Scientist: The target is an acylphosphatase-like domain-containing protein from Lucilia: MSHQIFSRDFHIEANIPEGLFEAFMVAQAKLLNLKGNIEKTAQGFKGHLEGEKETMEKLQYIVEKAEQFLSKIKTMIFSELKEIKQYTVENFSVKK

The starting design is an 84-residue minibinder: DDIIKLRKIIAKAKALLKKIKKGGKSSDLEILVEEFSAIATALIEFEEVKKRHENDKEFQKLMKEVEDLLEEIFELLKEIEKNQ

Here is the predicted structure of the unmutated complex.
Amino acid sequence: MSHQIFSRDFHIEANIPEGLFEAFMVAQAKLLNLKGNIEKTAQGFKGHLEGEKETMEKLQYIVEKAEQFLSKIKTMIFSELKEIKQYTVENFSVKK
Amino acid sequence: DDIIKLRKIIAKAKALLKKIKKGGKSSDLEILVEEFSAIATALIEFEEVKKRHENDKEFQKLMKEVEDLLEEIFELLKEIEKNQ
């Protein structure tokens, strides 16, 4: 019954083409109805996620396993889930 | 049931690979990545099923087949992204 909303941040260090990984994450967020953003950094990617606990955890699982089909991921850090009262963003977007 | 589902995933991967090879440089990368992502997600959700079939040679052969297909698709997507 409870539809608690959570937030978390992530940092991923990987040698994956920028456009490809960003498109992959947008696609996964769309499938899982997650909001937030992803941004390219000098060493990889960072971003923000908002959504229900199960789908937030599912995204982490999918990204961890995607290494099988994508380039090797050197580092993957997801912050602890923090409950929030309401969404702060409307969609999942690429920050440039 | 698990084998049937896996063969369906393989068929989707083969169809996507064929689409990519036919479309070449003019392919819409965003659409192709969306299709790839759906197939990859379906296969990732099979991880628990893999444990049930670790001694099933047919299942393991099919798993390797689909993993190889996705790897090939990803390489082609990298080429498309590079040319856009």

Where do they meet?

Colleague: On a mostly helical face of the target, where Leu20, Phe24, Ile62, Phe69 and Leu70 offer hydrophobic surface alongside polar Gln28, Lys30 and Lys58. The binder lays its second and third helices against it. All structures and binding changes here are computed, not measured. Each trial is compared with the template, the best design so far.

Scientist: Should Phe36 to Tyr, in the binder's second helix, weaken binding?

Colleague: Yes, it is predicted to bind worse. Phe36 rests against target Leu70, whereas tyrosine instead hydrogen-bonds to the backbone of target Phe69. That polar bond seems a poor trade for hydrophobic contact.

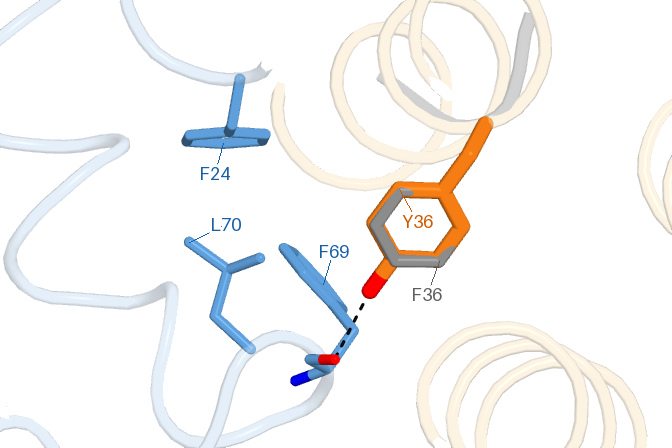
Phe36 to Tyr beside target Phe24, Phe69 and Leu70, with the old side chain gray, the new one orange and target residues blue. The close-ups each come from a single predicted structure, whose polar contacts are dashed; a bond that most other predictions lack is treated as absent in the text.

Scientist: Is Ser37 to Ala, next door, harmful or helpful?

Colleague: Helpful, the prediction says, so it enters the template. Alanine keeps serine's contact with target Phe24 and backbone hydrogen bond to target Gln28, and now also packs against Gln28. Binder Phe36 reaches Phe24 too. A small, helix-friendly methyl group probably suits this spot better than a hydroxyl.

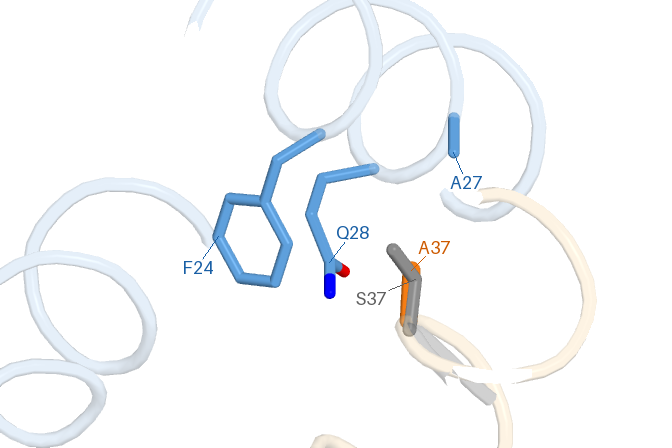
Ser37 to Ala near target Phe24, Ala27 and Gln28.

Scientist: Evaluate Ala40 to Glu, a turn further along.

Colleague: Predicted affinity rises sharply, and the template takes it. Alanine touches target Phe69, while glutamate reaches target Phe24. Binder Phe36 and Phe74 gain target Gln68, but Phe36 loses target Leu70, and binder Leu43 and Ile44 lose Phe69. The longer side chain may fill space better, though these mixed changes hardly explain so large a gain.

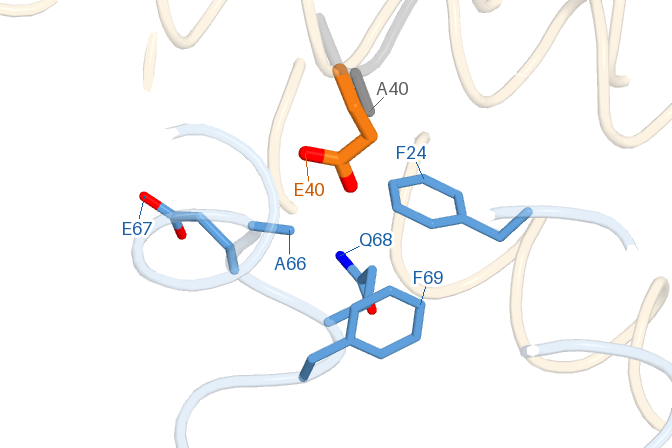
Ala40 to Glu amid target Phe24, Ala66, Glu67, Gln68 and Phe69.

Scientist: Would Phe46 to Ala, in the same helix, bind worse than the template?

Colleague: Yes, in the prediction. Neither residue makes steady contact with the target, yet contacts shift elsewhere, and binder Glu34 loses its salt bridge to target Lys30. Perhaps the ring supports the binder's own fold.

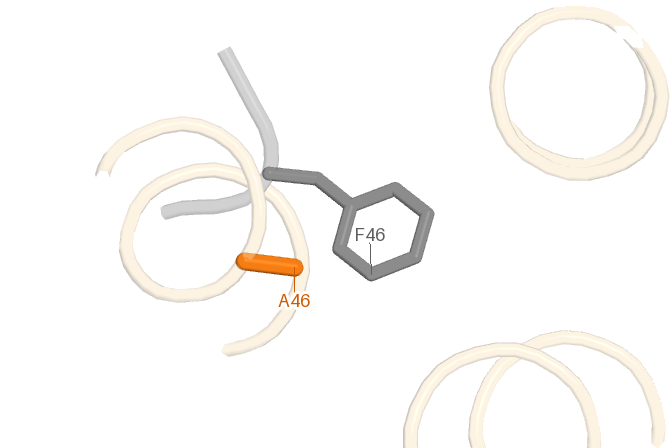
Phe46 to Ala, with no target residue near enough to draw.

Scientist: Do Phe36 to Tyr, Glu67 to Lys and Glu81 to Lys together harm or help?

Colleague: They are predicted to do great harm. Tyr36 keeps target Phe24 and hydrogen-bonds to target Gln68. In the third helix, Lys67 turns a like-charge encounter with the target's own Glu67 into a salt bridge, while Lys81 loses glutamate's hydrogen bond to the target Gly19 backbone. This trial cannot apportion the blame.

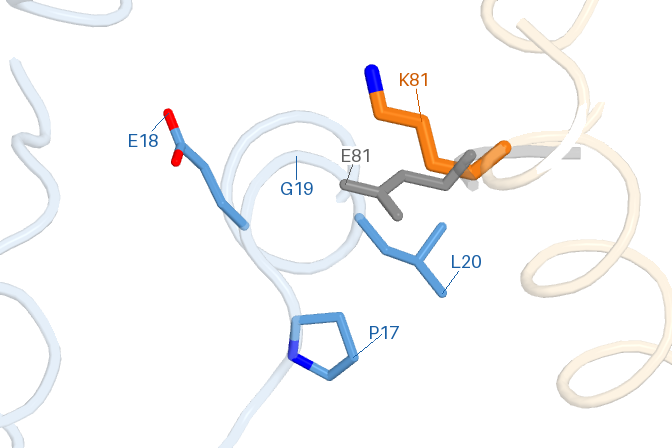
Glu81 to Lys near target Pro17, Glu18, Gly19 and Leu20.

Scientist: What does Glu81 to Leu do to affinity?

Colleague: Computed affinity falls steeply. Leucine lies against target Pro17 and Leu20, but cannot reproduce glutamate's hydrogen bond to Gly19. Backbone amides at the start of a helix often welcome a carboxylate, which may be what matters here.

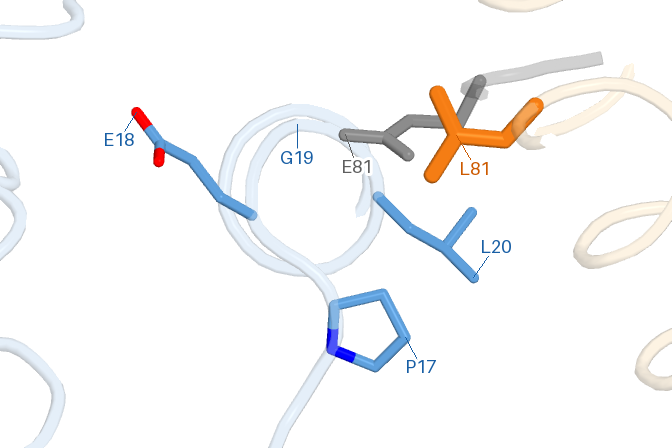
Glu81 to Leu beside target Pro17, Gly19 and Leu20.

Scientist: Should Glu67 to Lys on its own weaken binding?

Colleague: Yes, it is expected to. The binder's glutamate sits against target Glu67 despite their like charges. Lysine forms no salt bridge this time and only grazes target Gln68 and Phe69, while binder Phe36 and Phe74 lose Gln68. The lost packing may outweigh any relief from repulsion.

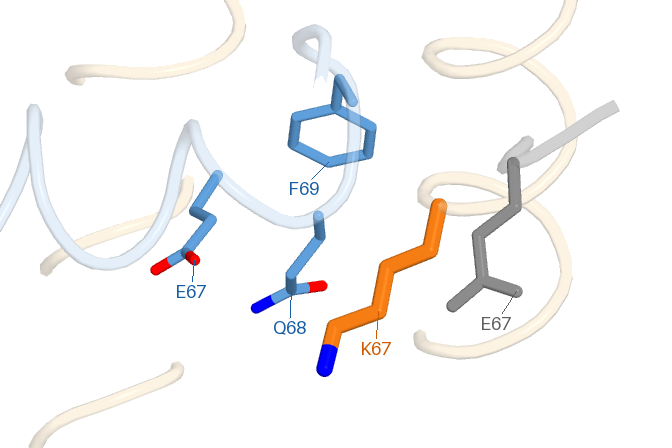
Binder Glu67 to Lys near target Glu67, Gln68 and Phe69.

Scientist: Are Leu29 to Ile, Glu45 to Leu and Glu67 to Ser, combined, harmful or helpful?

Colleague: Very harmful, by prediction. Binder position 29, in the second helix, has no steady contact either way. Leu45 gives up the salt bridge to target Lys58, and Ser67 leaves target Glu67 and just brushes target Phe69. Losing the bridge is a plausible cost, but it is not isolated.

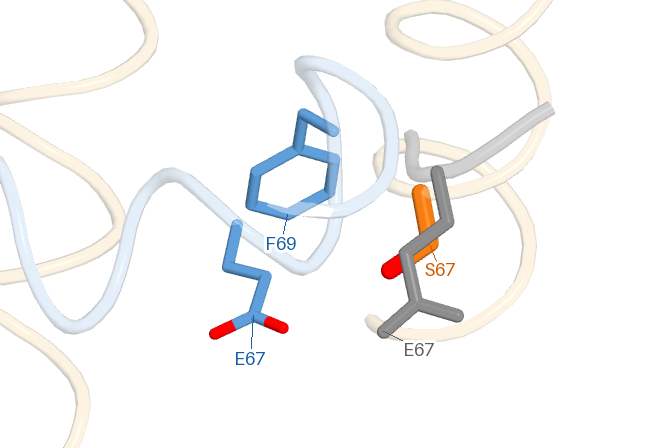
Binder Glu67 to Ser near target Glu67 and Phe69.

Scientist: Evaluate Val33 to Tyr with Glu40 to Asn and Ile44 to His.

Colleague: Predicted affinity drops greatly. In the template, Val33 touches target Ala23 and Phe24, Glu40 touches Phe24, and Ile44 lies against target Tyr61, Ile62 and Lys65. The variant cannot be placed reliably, so its contacts are unknown. Added bulk and polarity may disrupt this central packing.

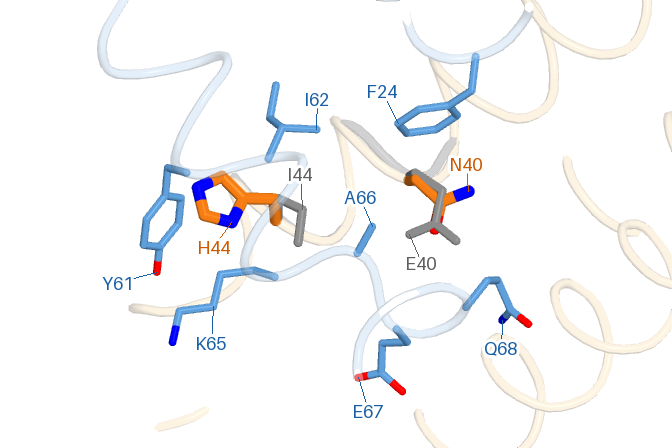
Ile44 to His and Glu40 to Asn, overlaid on the earlier design's pose, near target Phe24, Tyr61, Ile62 and Lys65.

Scientist: Would Glu47 to Asp, further down the second helix, bind worse?

Colleague: Yes, it is modelled as worse. Glutamate leans on target Tyr61, and the shorter aspartate hydrogen-bonds to it instead. The contacts offer no clear reason for the loss.

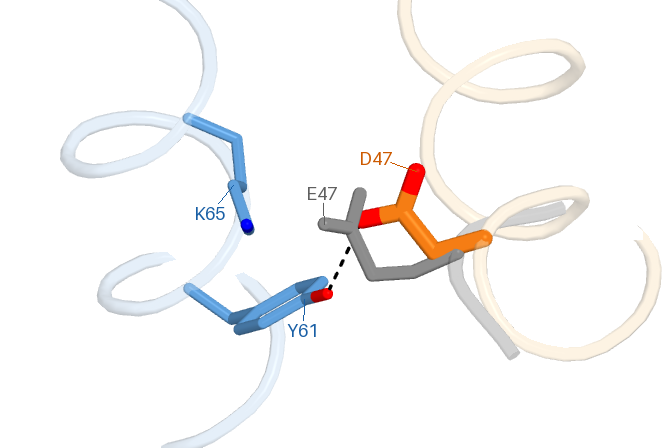
Glu47 to Asp near target Tyr61 and Lys65.

Scientist: Does Phe36 to Met harm or help?

Colleague: The predicted harm is large. Methionine keeps target Phe24 but loses target Gln68, and binder Thr41 slips off target Ile62. A flexible chain probably cannot replace the ring's broad, rigid surface.

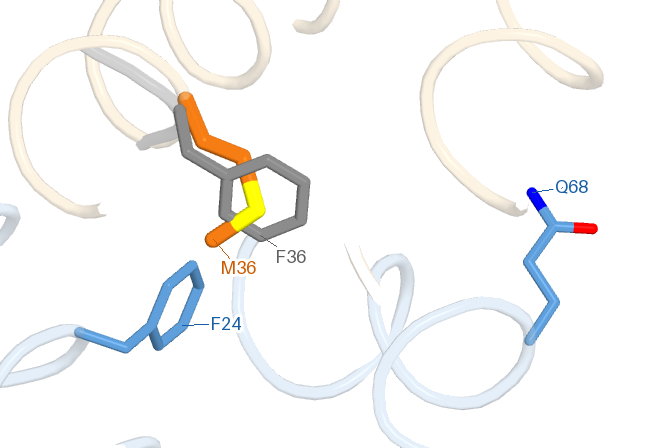
Phe36 to Met beside target Phe24 and Gln68.

Scientist: How does Glu81 to Lys alone affect affinity?

Colleague: Predicted affinity decreases sharply. Lysine still touches target Gly19, but loses the backbone hydrogen bond and target Leu20. Binder Glu45 also loses its bridge to target Lys58. This mutation could by itself account for the earlier combination's poor showing.

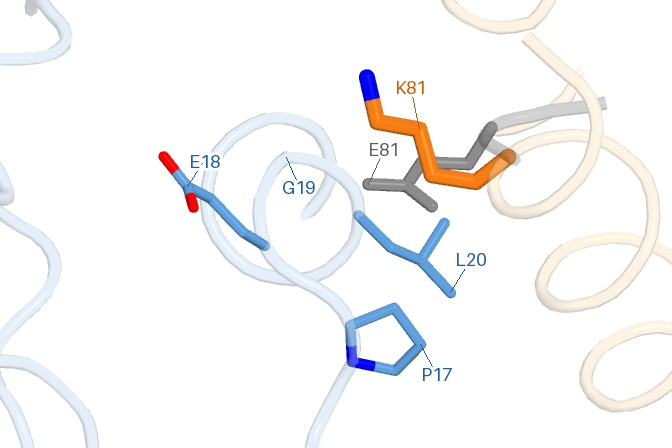
Glu81 to Lys beside target Pro17, Gly19 and Leu20.

Scientist: Should Glu40 to Met, Thr41 to Asn and Glu47 to Asp together weaken binding?

Colleague: No, they should bind better, by prediction, and all three join the template. Met40 extends from target Phe24 to Ala66 and Phe69, a hydrophobic patch that plausibly suits it. Asn41 keeps threonine's hydrogen bond to target Gln28 and contact with target Ile62. Asp47 hydrogen-bonds to target Tyr61 and forms a salt bridge with target Lys65. No single mutation can take the credit, and Asp47 alone fared worse.

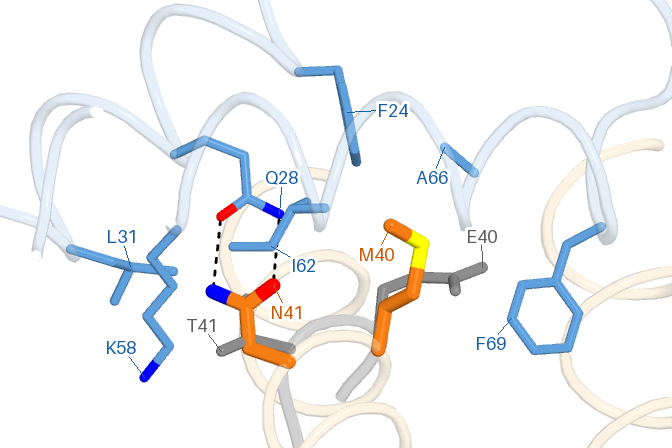
Glu40 to Met and Thr41 to Asn among target Phe24, Gln28, Ile62, Ala66 and Phe69.

Scientist: On this template, is Phe36 to Met harmful or helpful?

Colleague: Harmful, according to the prediction. Phenylalanine now spans target Phe24 and Leu70, while methionine holds only Phe24. Again the ring appears to cover the surface better.

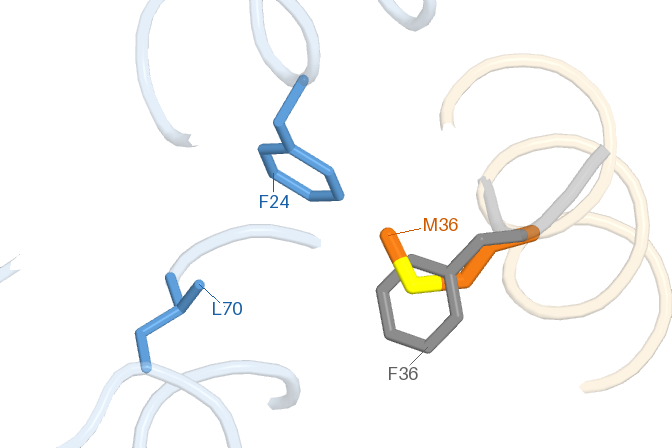
Phe36 to Met near target Phe24 and Leu70.

Scientist: Evaluate Ala38 to Gln, also in the second helix.

Colleague: There is no discernible effect on predicted affinity, so the template keeps alanine. Glutamine turns a glancing touch on target Leu31 into real packing, but binder Asn41 loses target Ile62. The two may cancel.

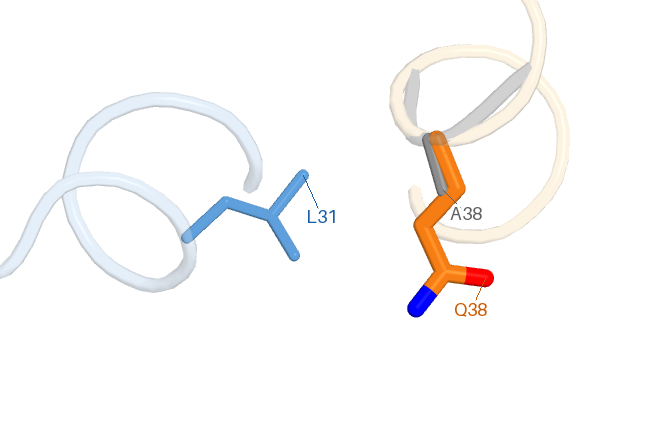
Ala38 to Gln next to target Leu31.

Scientist: Would Phe36 to Arg, Glu71 to Leu and Phe74 to Gln together bind worse?

Colleague: Yes, far worse in the prediction, and no trustworthy arrangement emerges. In the template, Glu71 has no steady contact, but Phe36 covers target Phe24 and Leu70, and third-helix Phe74 covers target Ile16, Leu20 and Leu70. Making both rings polar probably strips that hydrophobic cover, though their separate effects are unknown.

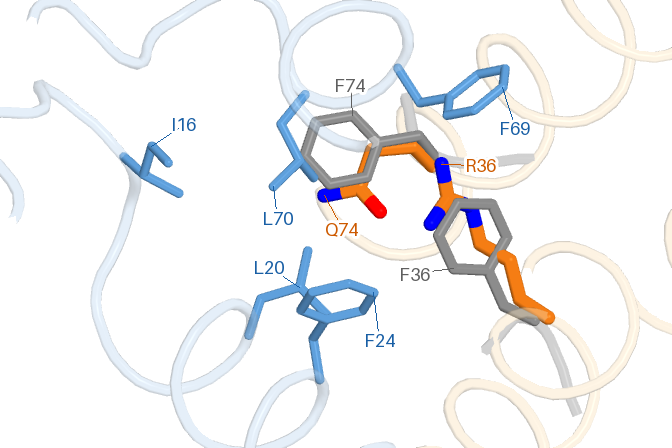
Phe74 to Gln and Phe36 to Arg near target Ile16, Leu20, Phe24, Phe69 and Leu70.

Scientist: Does Asp47 to Ile harm or help?

Colleague: It is predicted to harm. Isoleucine packs against target Lys65 and Phe69, but gives up the Lys65 salt bridge and the hydrogen bond to target Tyr61. Although binder Glu48 picks up Tyr61, this position seems to prefer an acid.

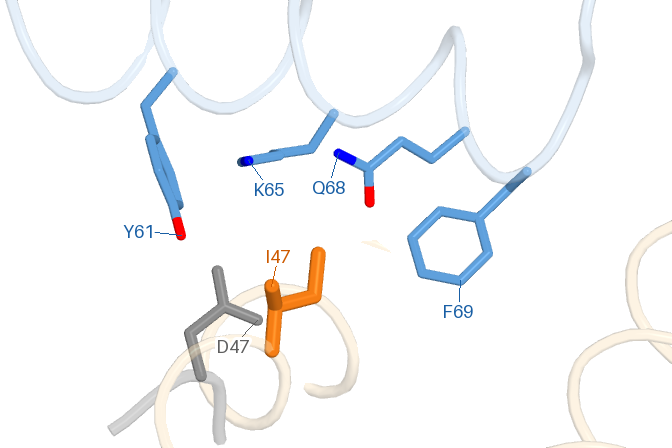
Asp47 to Ile near target Tyr61, Lys65, Gln68 and Phe69.

Scientist: What does Glu81 to Arg do to affinity?

Colleague: Computed affinity decreases. Arginine keeps target Pro17 and hydrogen-bonds to the backbone of target Glu18, but leaves Gly19 and Leu20. Every replacement tried here loses the Gly19 hydrogen bond, which suggests that it matters.

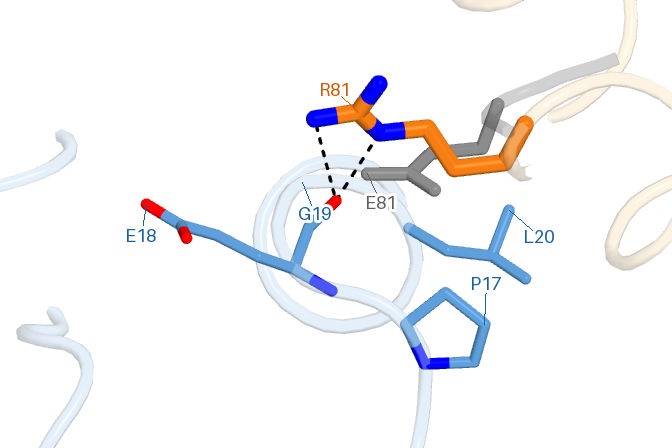
Glu81 to Arg beside target Pro17, Glu18, Gly19 and Leu20.

Scientist: Which design comes out best overall?

Colleague: The one carrying Ser37 to Ala, Ala40 to Met, Thr41 to Asn and Glu47 to Asp. It is predicted to bind far better than the start, with a confidently modelled interface: DDIIKLRKIIAKAKALLKKIKKGGKSSDLEILVEEFAAIMNALIEFDEVKKRHENDKEFQKLMKEVEDLLEEIFELLKEIEKNQ

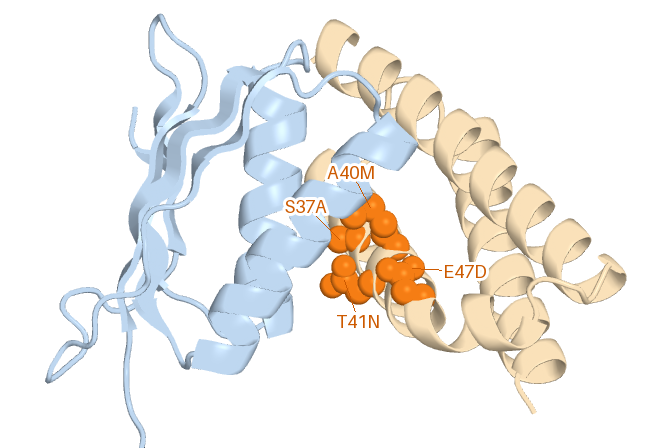
The final complex, with the target pale blue, the binder pale orange and side chains that differ from the start as orange spheres.

Scientist: So what does this target want from a binder?

Colleague: The predictions favor a hydrophobic center. Binder Phe36 and Phe74 cover target Ile16, Leu20, Phe24 and Leu70, with a small alanine at 37 and a long side chain at 40, here methionine reaching target Phe24, Ala66 and Phe69. Binder Val33, Leu43, Ile44 and Leu77 extend the packing, though none is tested alone.

Around that center, they favor acids: above all binder Glu81 at the target's Gly19 backbone, and, in this design, Asp47 at target Tyr61 and Lys65. Binder Glu34 and Glu45 pair with target Lys30 and Lys58, and binder Asn41 hydrogen-bonds to target Gln28.

They argue against replacing binder Phe36 or Glu81, making several central residues polar, trimming binder Phe46 just because it misses the target, or reversing the charge of binder Glu67 just because it faces another acid.